Substitutions in a minibinder against a MIP18 family-like protein

Target, a MIP18 family-like domain-containing protein: MKSRCQGRLKAGGNIKKSKATREKLLKALKNVPDPELGISIVDLGLVYDVKINQQGQVEVLMTLTTMGCPLFDLIRDPVEATLMKIKGVKNVTVNLTFEPPWSVERMTEEAKVKLGFF

Starting binder: SARARRARLVRAAQREGVREMMEAARTLGPEARARREREILAETRRRLRRQGVELSPDIERRFDELAASADTLPPDVVAVHFGRLLLQAAQ

Computed backbone of the complex, before any changes:
Amino acid sequence: MKSRCQGRLKAGGNIKKSKATREKLLKALKNVPDPELGISIVDLGLVYDVKINQQGQVEVLMTLTTMGCPLFDLIRDPVEATLMKIKGVKNVTVNLTFEPPWSVERMTEEAKVKLGFF
Amino acid sequence: SARARRARLVRAAQREGVREMMEAARTLGPEARARREREILAETRRRLRRQGVELSPDIERRFDELAASADTLPPDVVAVHFGRLLLQAAQ
């Protein structure tokens, strides 16, 4: 499948003066559910990376459990809205990737138990 | 209680079906896997009905949609969505 959902990548440097940190961004993303699975995109292992630079520009690298580009909008918008609420965040770019491919092993144990994987 | 029994039956069906789908993913090629996944979906629904568990029309429709998509979805993804549908059904 060829994807046209990839947003433009904006490079960011390490952030020392922002009140927003990588950990704070990840904590906020734990509240964003996958629209089909209803489980946090973080607990599902869909968030591959998150970065913020000194200008408050946030980049999120993530994947989907389905291969459809139209579903990305249903996740991208809540991700952007959630992170934009954090002090120090000026804009958010969410980039979709399927490399590496997502797998069950990326889920937390709690998510696996909920979904019947033990 | 009847509610607790229903939840136990649905969760047991969830775990068994996920196990079967993951086994198919390990042992079968893509076409045979998708056929097996559709069988697991149908068998799970029949077993639950025989045990007196009625799935909502919304969940039944989603099972149909998942079965129709089995040929195009990766094996891990089919199992995850199956697990989610039964998690919802157990509530």

The target site combines the loop residues Glu36, Leu37, Thr65 and Trp102 with helical Val104 and the tail from Val113 to Phe118. The binder's first helix lies along that tail, while its fourth reaches across the site. All structures and binding effects here come from computation, not experiment.

Each candidate is compared with the baseline, the best design so far. Substitutions always refer to the binder.

1. In A79F/L87S, the residues replaced are Ala79, against target Phe117, and Leu87, against target Lys114. Is this candidate predicted to bind more strongly than the baseline, or more weakly? Far more weakly. No reliable bound arrangement emerges. Phenylalanine may crowd Phe117, or serine may give up useful nonpolar contact.

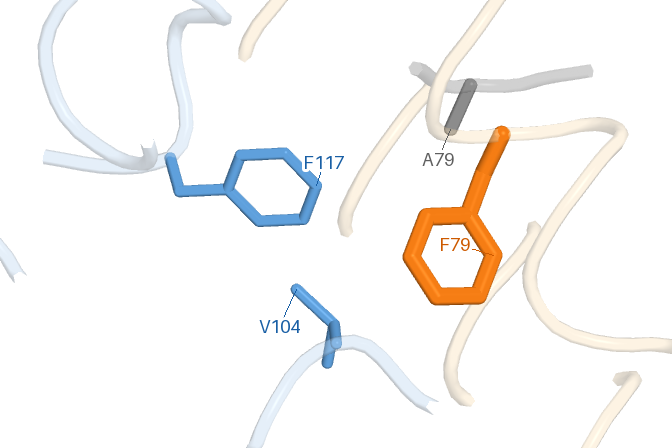
A79F near target Val104 and Phe117, with the old side chain gray, the new one orange and target residues blue. Each close-up shows one of several predicted models, with close polar atoms joined by dashes; a bond that most other predictions lack is treated as absent in the text.

2. L9N replaces a first-helix leucine that has no persistent target contact. Should we worry that it might wreck binding? No, it is predicted to enhance it, and Asn9 joins the baseline. Asparagine makes no persistent contact either, so the interface does not explain the gain.

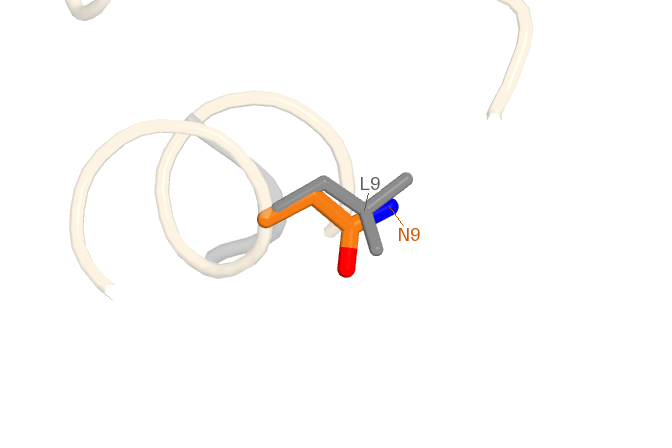
L9N, with no target residue near enough to draw.

3. E43R/V80A changes Glu43, off the interface, and Val80, which nestles among target Leu37, Trp102, Met107 and Phe117. Would this candidate be preferred for engaging the target? No, neither it nor the baseline is predicted to bind better. Arg43 stays off the interface and Ala80 retains only Trp102, suggesting that valine's bulk is dispensable.

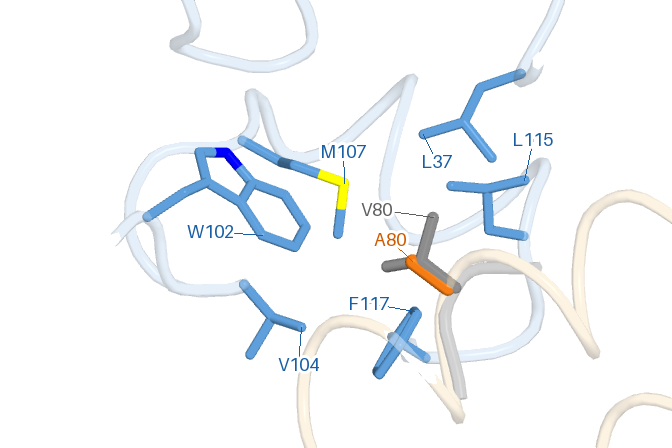
V80A among target Leu37, Trp102, Met107 and Phe117.

4. D76P/R84M replaces Asp76 and Arg84, which hydrogen-bond to the backbones of target Val104 and Leu37, respectively. Is the predicted binding stronger or weaker? Weaker. Pro76 touches Trp102 instead, and Met84 still rests on Leu37. Neither side chain can supply the original hydrogen bond, and either loss could be responsible.

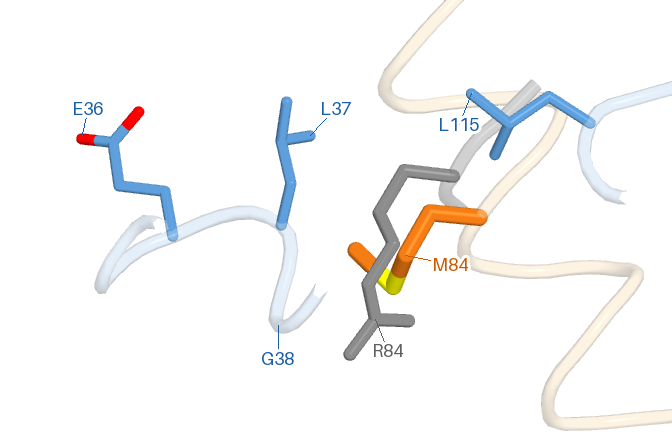
R84M beside target Glu36, Leu37 and Gly38.

5. D76E/A79I lengthens the acid bonded to target Val104 and enlarges the alanine against target Phe117. Is damage to binding a concern? No, predicted binding is about unchanged. Glu76 keeps the backbone bond and adds one to Ser103, Ile79 still meets Phe117, and binder Val80 gains Leu115. Preserving the carboxylate probably preserves its role.

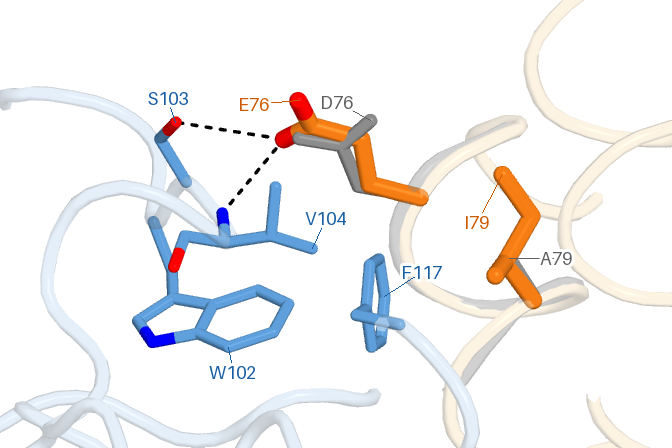
D76E/A79I near target Ser103, Val104 and Phe117.

6. H81R replaces a histidine lying against target Glu36 and Leu37. Do the predictions prefer it to the baseline? No, they are about level. Arg81 forms a salt bridge with Glu36, and binder Val77 gains Thr66. However, position 81 leaves Leu37 and binder Val80 loses Trp102, which may offset the charge pairing.

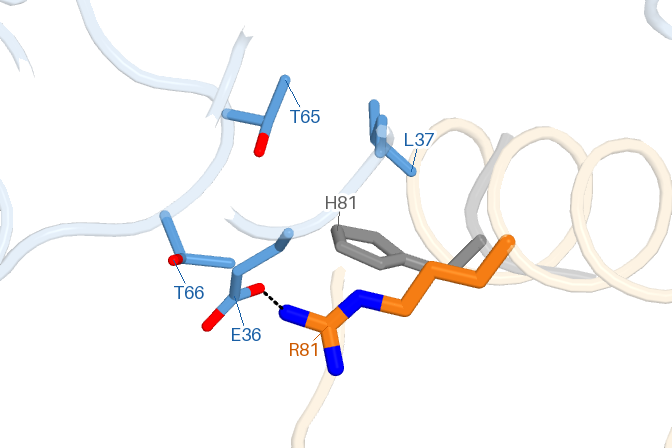
H81R near target Glu36, Leu37, Thr65 and Thr66.

7. D76Y/H81Q alters the aspartate bonded to target Val104 and the histidine against Glu36 and Leu37. Which is expected, a stronger binder or a weaker one? A much weaker one. Tyr76 touches Val104 without the backbone bond, while Gln81 hydrogen-bonds to Glu36 but leaves Leu37. The missing carboxylate is a plausible cause, though glutamine may contribute.

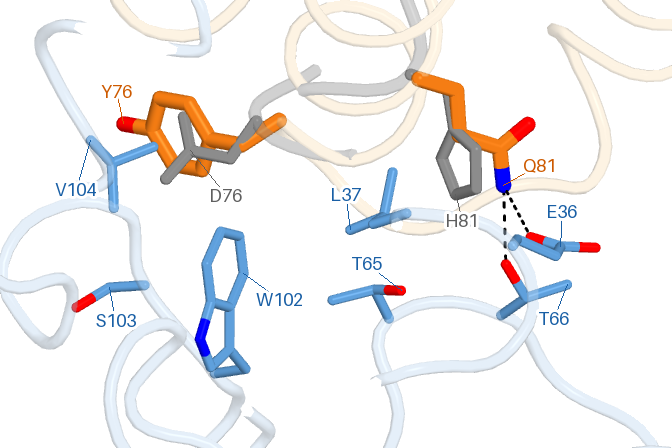
D76Y/H81Q near target Glu36, Leu37, Trp102 and Val104.

8. V80I/R84M changes the valine in the target's hydrophobic patch and the arginine bonded to its Leu37 backbone. Should we fear for binding? Yes, it is predicted to worsen. Ile80 adds Leu115, but Met84 lacks the hydrogen bond and binder His81 loses Glu36. Extra nonpolar contact apparently cannot compensate, and may itself crowd the site.

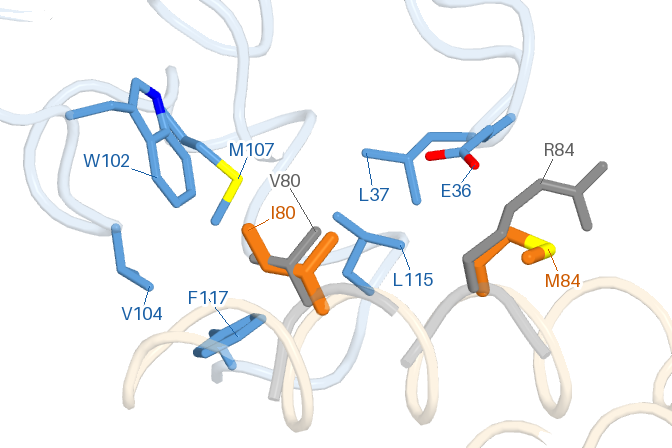
V80I/R84M near target Glu36, Leu37, Trp102 and Leu115.

9. G83Y/R84M replaces Gly83, which only grazes target Leu115, and Arg84, bonded to target Leu37. Would this candidate be the better choice? No, the baseline is predicted to bind far better. The model finds no convincing placement. The other R84M candidates still dock, so tyrosine may be too large for the space beside Leu115.

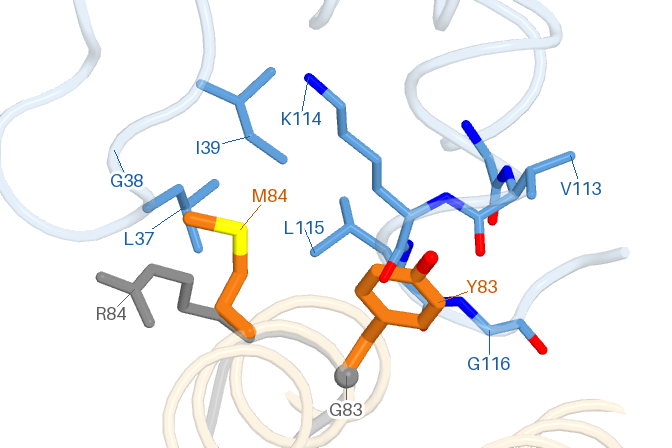
G83Y/R84M overlaid on the baseline's pose, near target Leu37, Lys114 and Leu115.

10. D76S/A79K changes the aspartate bonded to target Val104 and the alanine against target Phe117. Does modelled binding strengthen or weaken? It weakens greatly. Ser76 touches Trp102 and loses the Val104 bond, while Lys79 lies on Phe117. Serine may be too short, and lysine's charge may suit this nonpolar surface poorly.

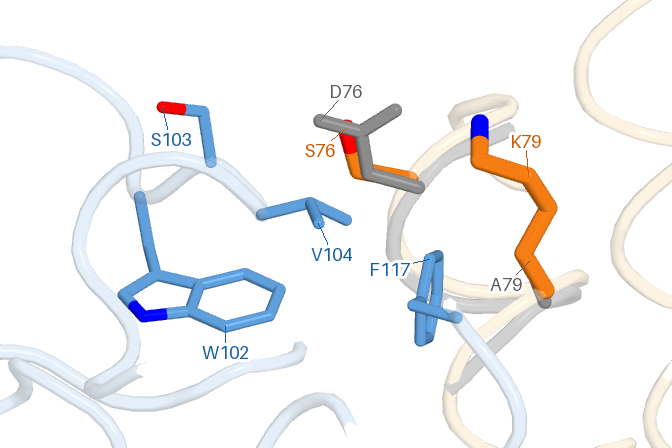
D76S/A79K near target Trp102, Val104 and Phe117.

11. D76F alone replaces the aspartate bonded to target Val104. Is there reason to worry about binding? Yes, it is predicted to decline. Phe76 still touches Val104, but its ring cannot accept the backbone hydrogen bond. This isolated change suggests that the polar interaction matters more than hydrophobic contact here.

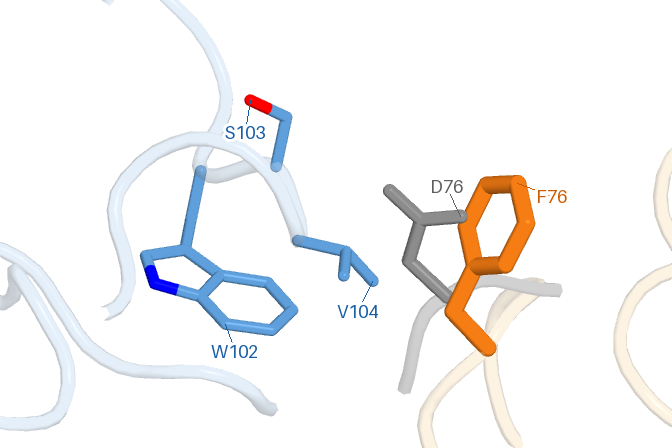
D76F beside target Trp102, Ser103 and Val104.

12. V77I/L87F enlarges Val77, against target Thr65, and Leu87, against target Lys114. Would it be favored over the baseline? No, the baseline is expected to bind better. Ile77 adds Trp102 and Phe87 keeps Lys114, but binder Arg84 loses its bond to Leu37. The added bulk may shift the helix.

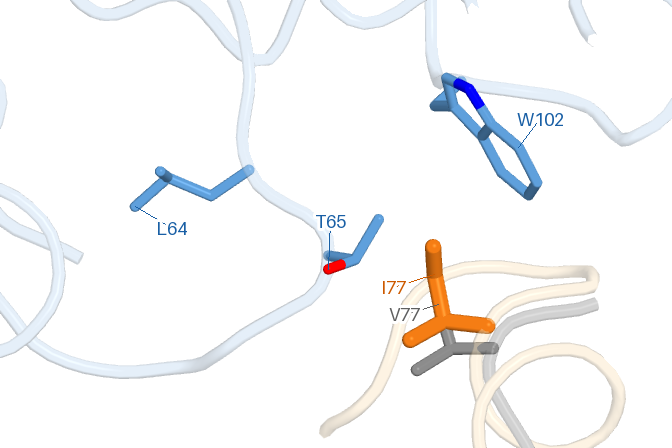
V77I near target Leu64, Thr65 and Trp102.

13. R15S/V80I changes Arg15, which rests on target Gly116, and Val80 in the hydrophobic patch. Is this a stronger or a weaker predicted binder? A weaker one. Ser15 touches Phe118 instead, Ile80 adds Leu115, and binder His81 gains a hydrogen bond to Thr65. The contacts do not clearly explain the decline or identify which substitution causes it.

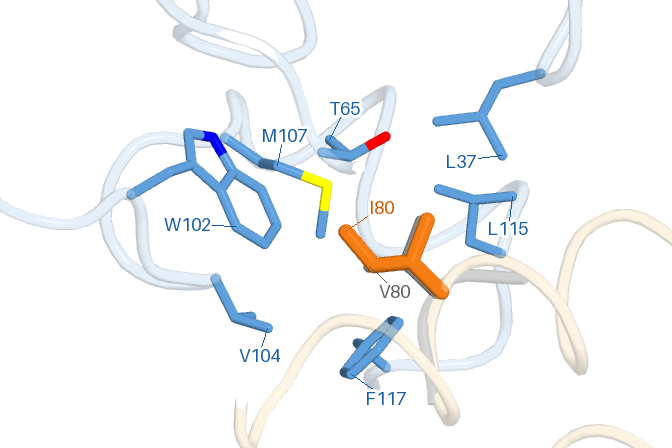
V80I among target Leu37, Trp102, Leu115 and Phe117.

14. Q14N shortens a glutamine that hydrogen-bonds to the target's Lys114 backbone and lies along Leu115 and Gly116. Might this harm binding? Yes, severely, according to the prediction. Asn14 loses the bond and scarcely reaches the tail. Binder Val80 also loses Phe117, and His81 loses Glu36 and Leu37. An amide one methylene shorter seems unable to anchor the interface.

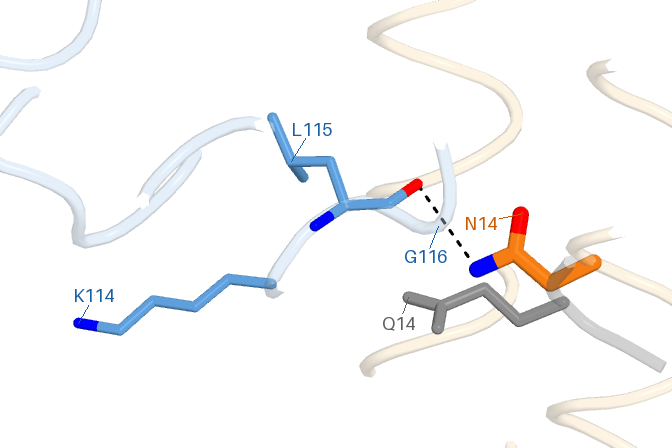
Q14N beside target Lys114, Leu115 and Gly116.

15. V77F/L87F puts aromatic rings in place of Val77, against target Thr65, and Leu87, against target Lys114. Is it preferable for engaging the target? No, predicted binding is better for the baseline. Phe77 adds Thr66 and Trp102, and Phe87 keeps Lys114. The contacts offer no clear cause, although L87F is shared with candidate 12 and remains a suspect.

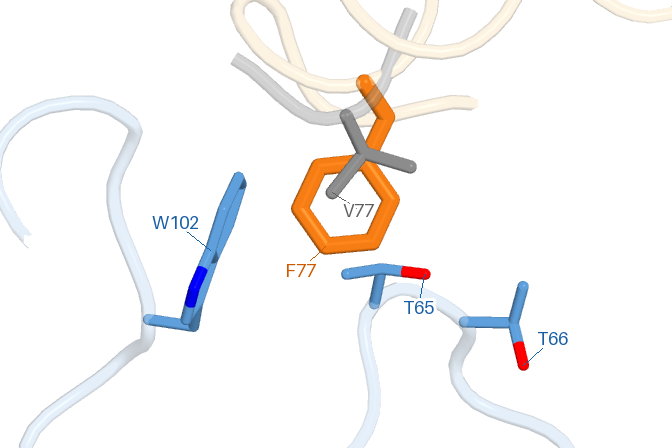
V77F near target Thr65, Thr66 and Trp102.

16. H81R/G83A changes the histidine against target Glu36 and Leu37 and the glycine skimming target Leu115. Is stronger or weaker binding expected? Weaker. Arg81 pairs with Glu36 and hydrogen-bonds to Thr66, and Ala83 presses on Leu115, but binder Gln14 loses its Lys114 bond. Since H81R alone is neutral, the added methyl probably disturbs the fit against the tail.

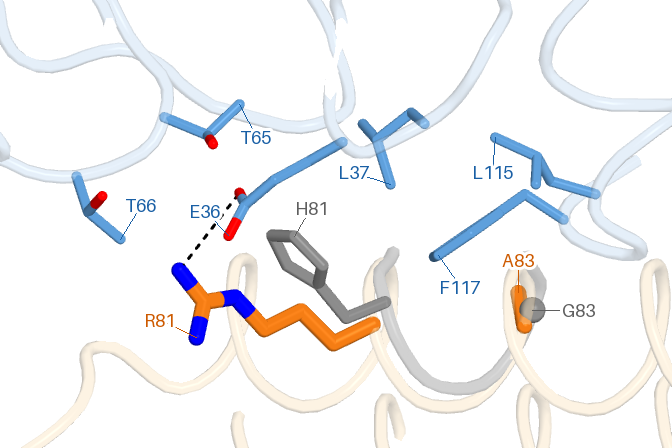
H81R/G83A near target Glu36, Thr66 and Leu115.

17. V80A/H81R changes the valine in the hydrophobic patch and the histidine against target Glu36 and Leu37. Should we expect trouble for binding? No, it is predicted to improve, and both substitutions enter the baseline. Ala80 contacts Leu37 and Phe117, while Arg81 forms the Glu36 salt bridge. Neither helps in its earlier candidates, so they may cooperate, with alanine letting the helix settle as arginine pairs.

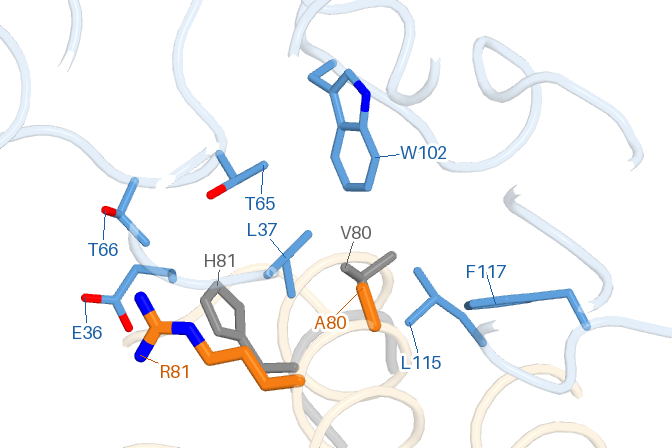
V80A/H81R near target Glu36, Leu37, Trp102 and Phe117.

18. A80M enlarges the baseline's new alanine, which touches target Leu37 and Phe117. Would methionine be preferred? No, the baseline is predicted to bind better. Met80 keeps Leu37 and reaches Thr65 and Trp102 but leaves Phe117, and binder Arg84 loses its backbone bond. The longer side chain probably displaces the helix.

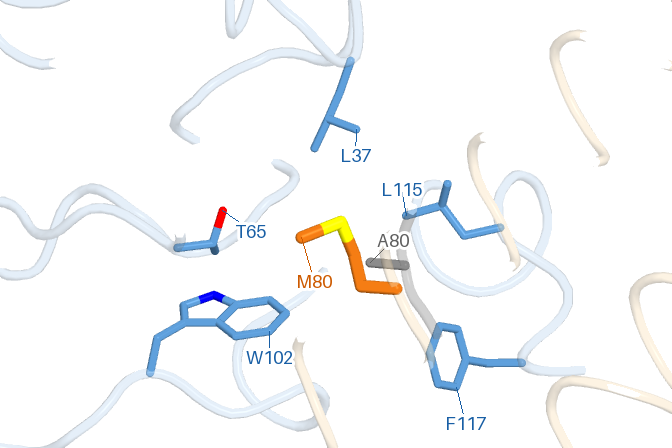
A80M among target Leu37, Thr65, Trp102 and Phe117.

The best design overall is L9N/V80A/H81R, with a confidently modelled interface and far better predicted binding than the starting binder.

Final binder: SARARRARNVRAAQREGVREMMEAARTLGPEARARREREILAETRRRLRRQGVELSPDIERRFDELAASADTLPPDVVAARFGRLLLQAAQ

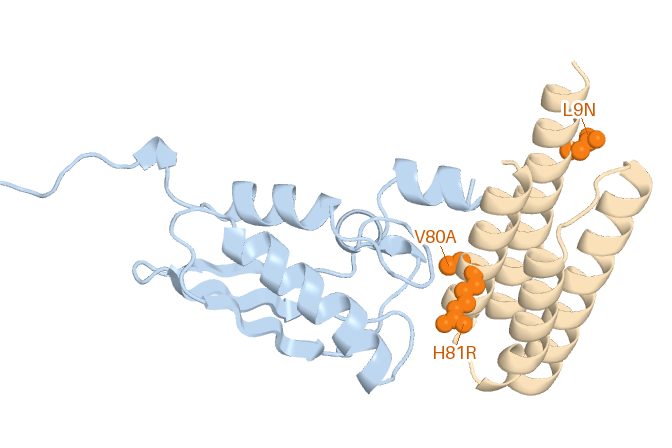
The final complex, with the target pale blue, the binder pale orange and side chains that differ from the start as orange spheres.

The predictions favor a binder that hydrogen-bonds to this target's exposed backbone: a full-length glutamine at 14 for Lys114, an acid at 76 for Val104 and, on evidence from paired substitutions, arginine at 84 for Leu37. Binder Arg11 also bonds to the Lys114 backbone, and Val18, Met22 and Ala79 give target Phe117 nonpolar cover, though the roles of 11, 18 and 22 are untested.

They also favor a close-fitting fourth helix, with small Ala80 beside an Arg81 that pairs with target Glu36, and with Val77, Gly83 and Leu87 retained. Asn9 helps for reasons the contacts leave open. The predictions argue against shortening Gln14, removing the acid at 76, and adding bulk at 80 or 83, where extra contact can come at the expense of a backbone hydrogen bond.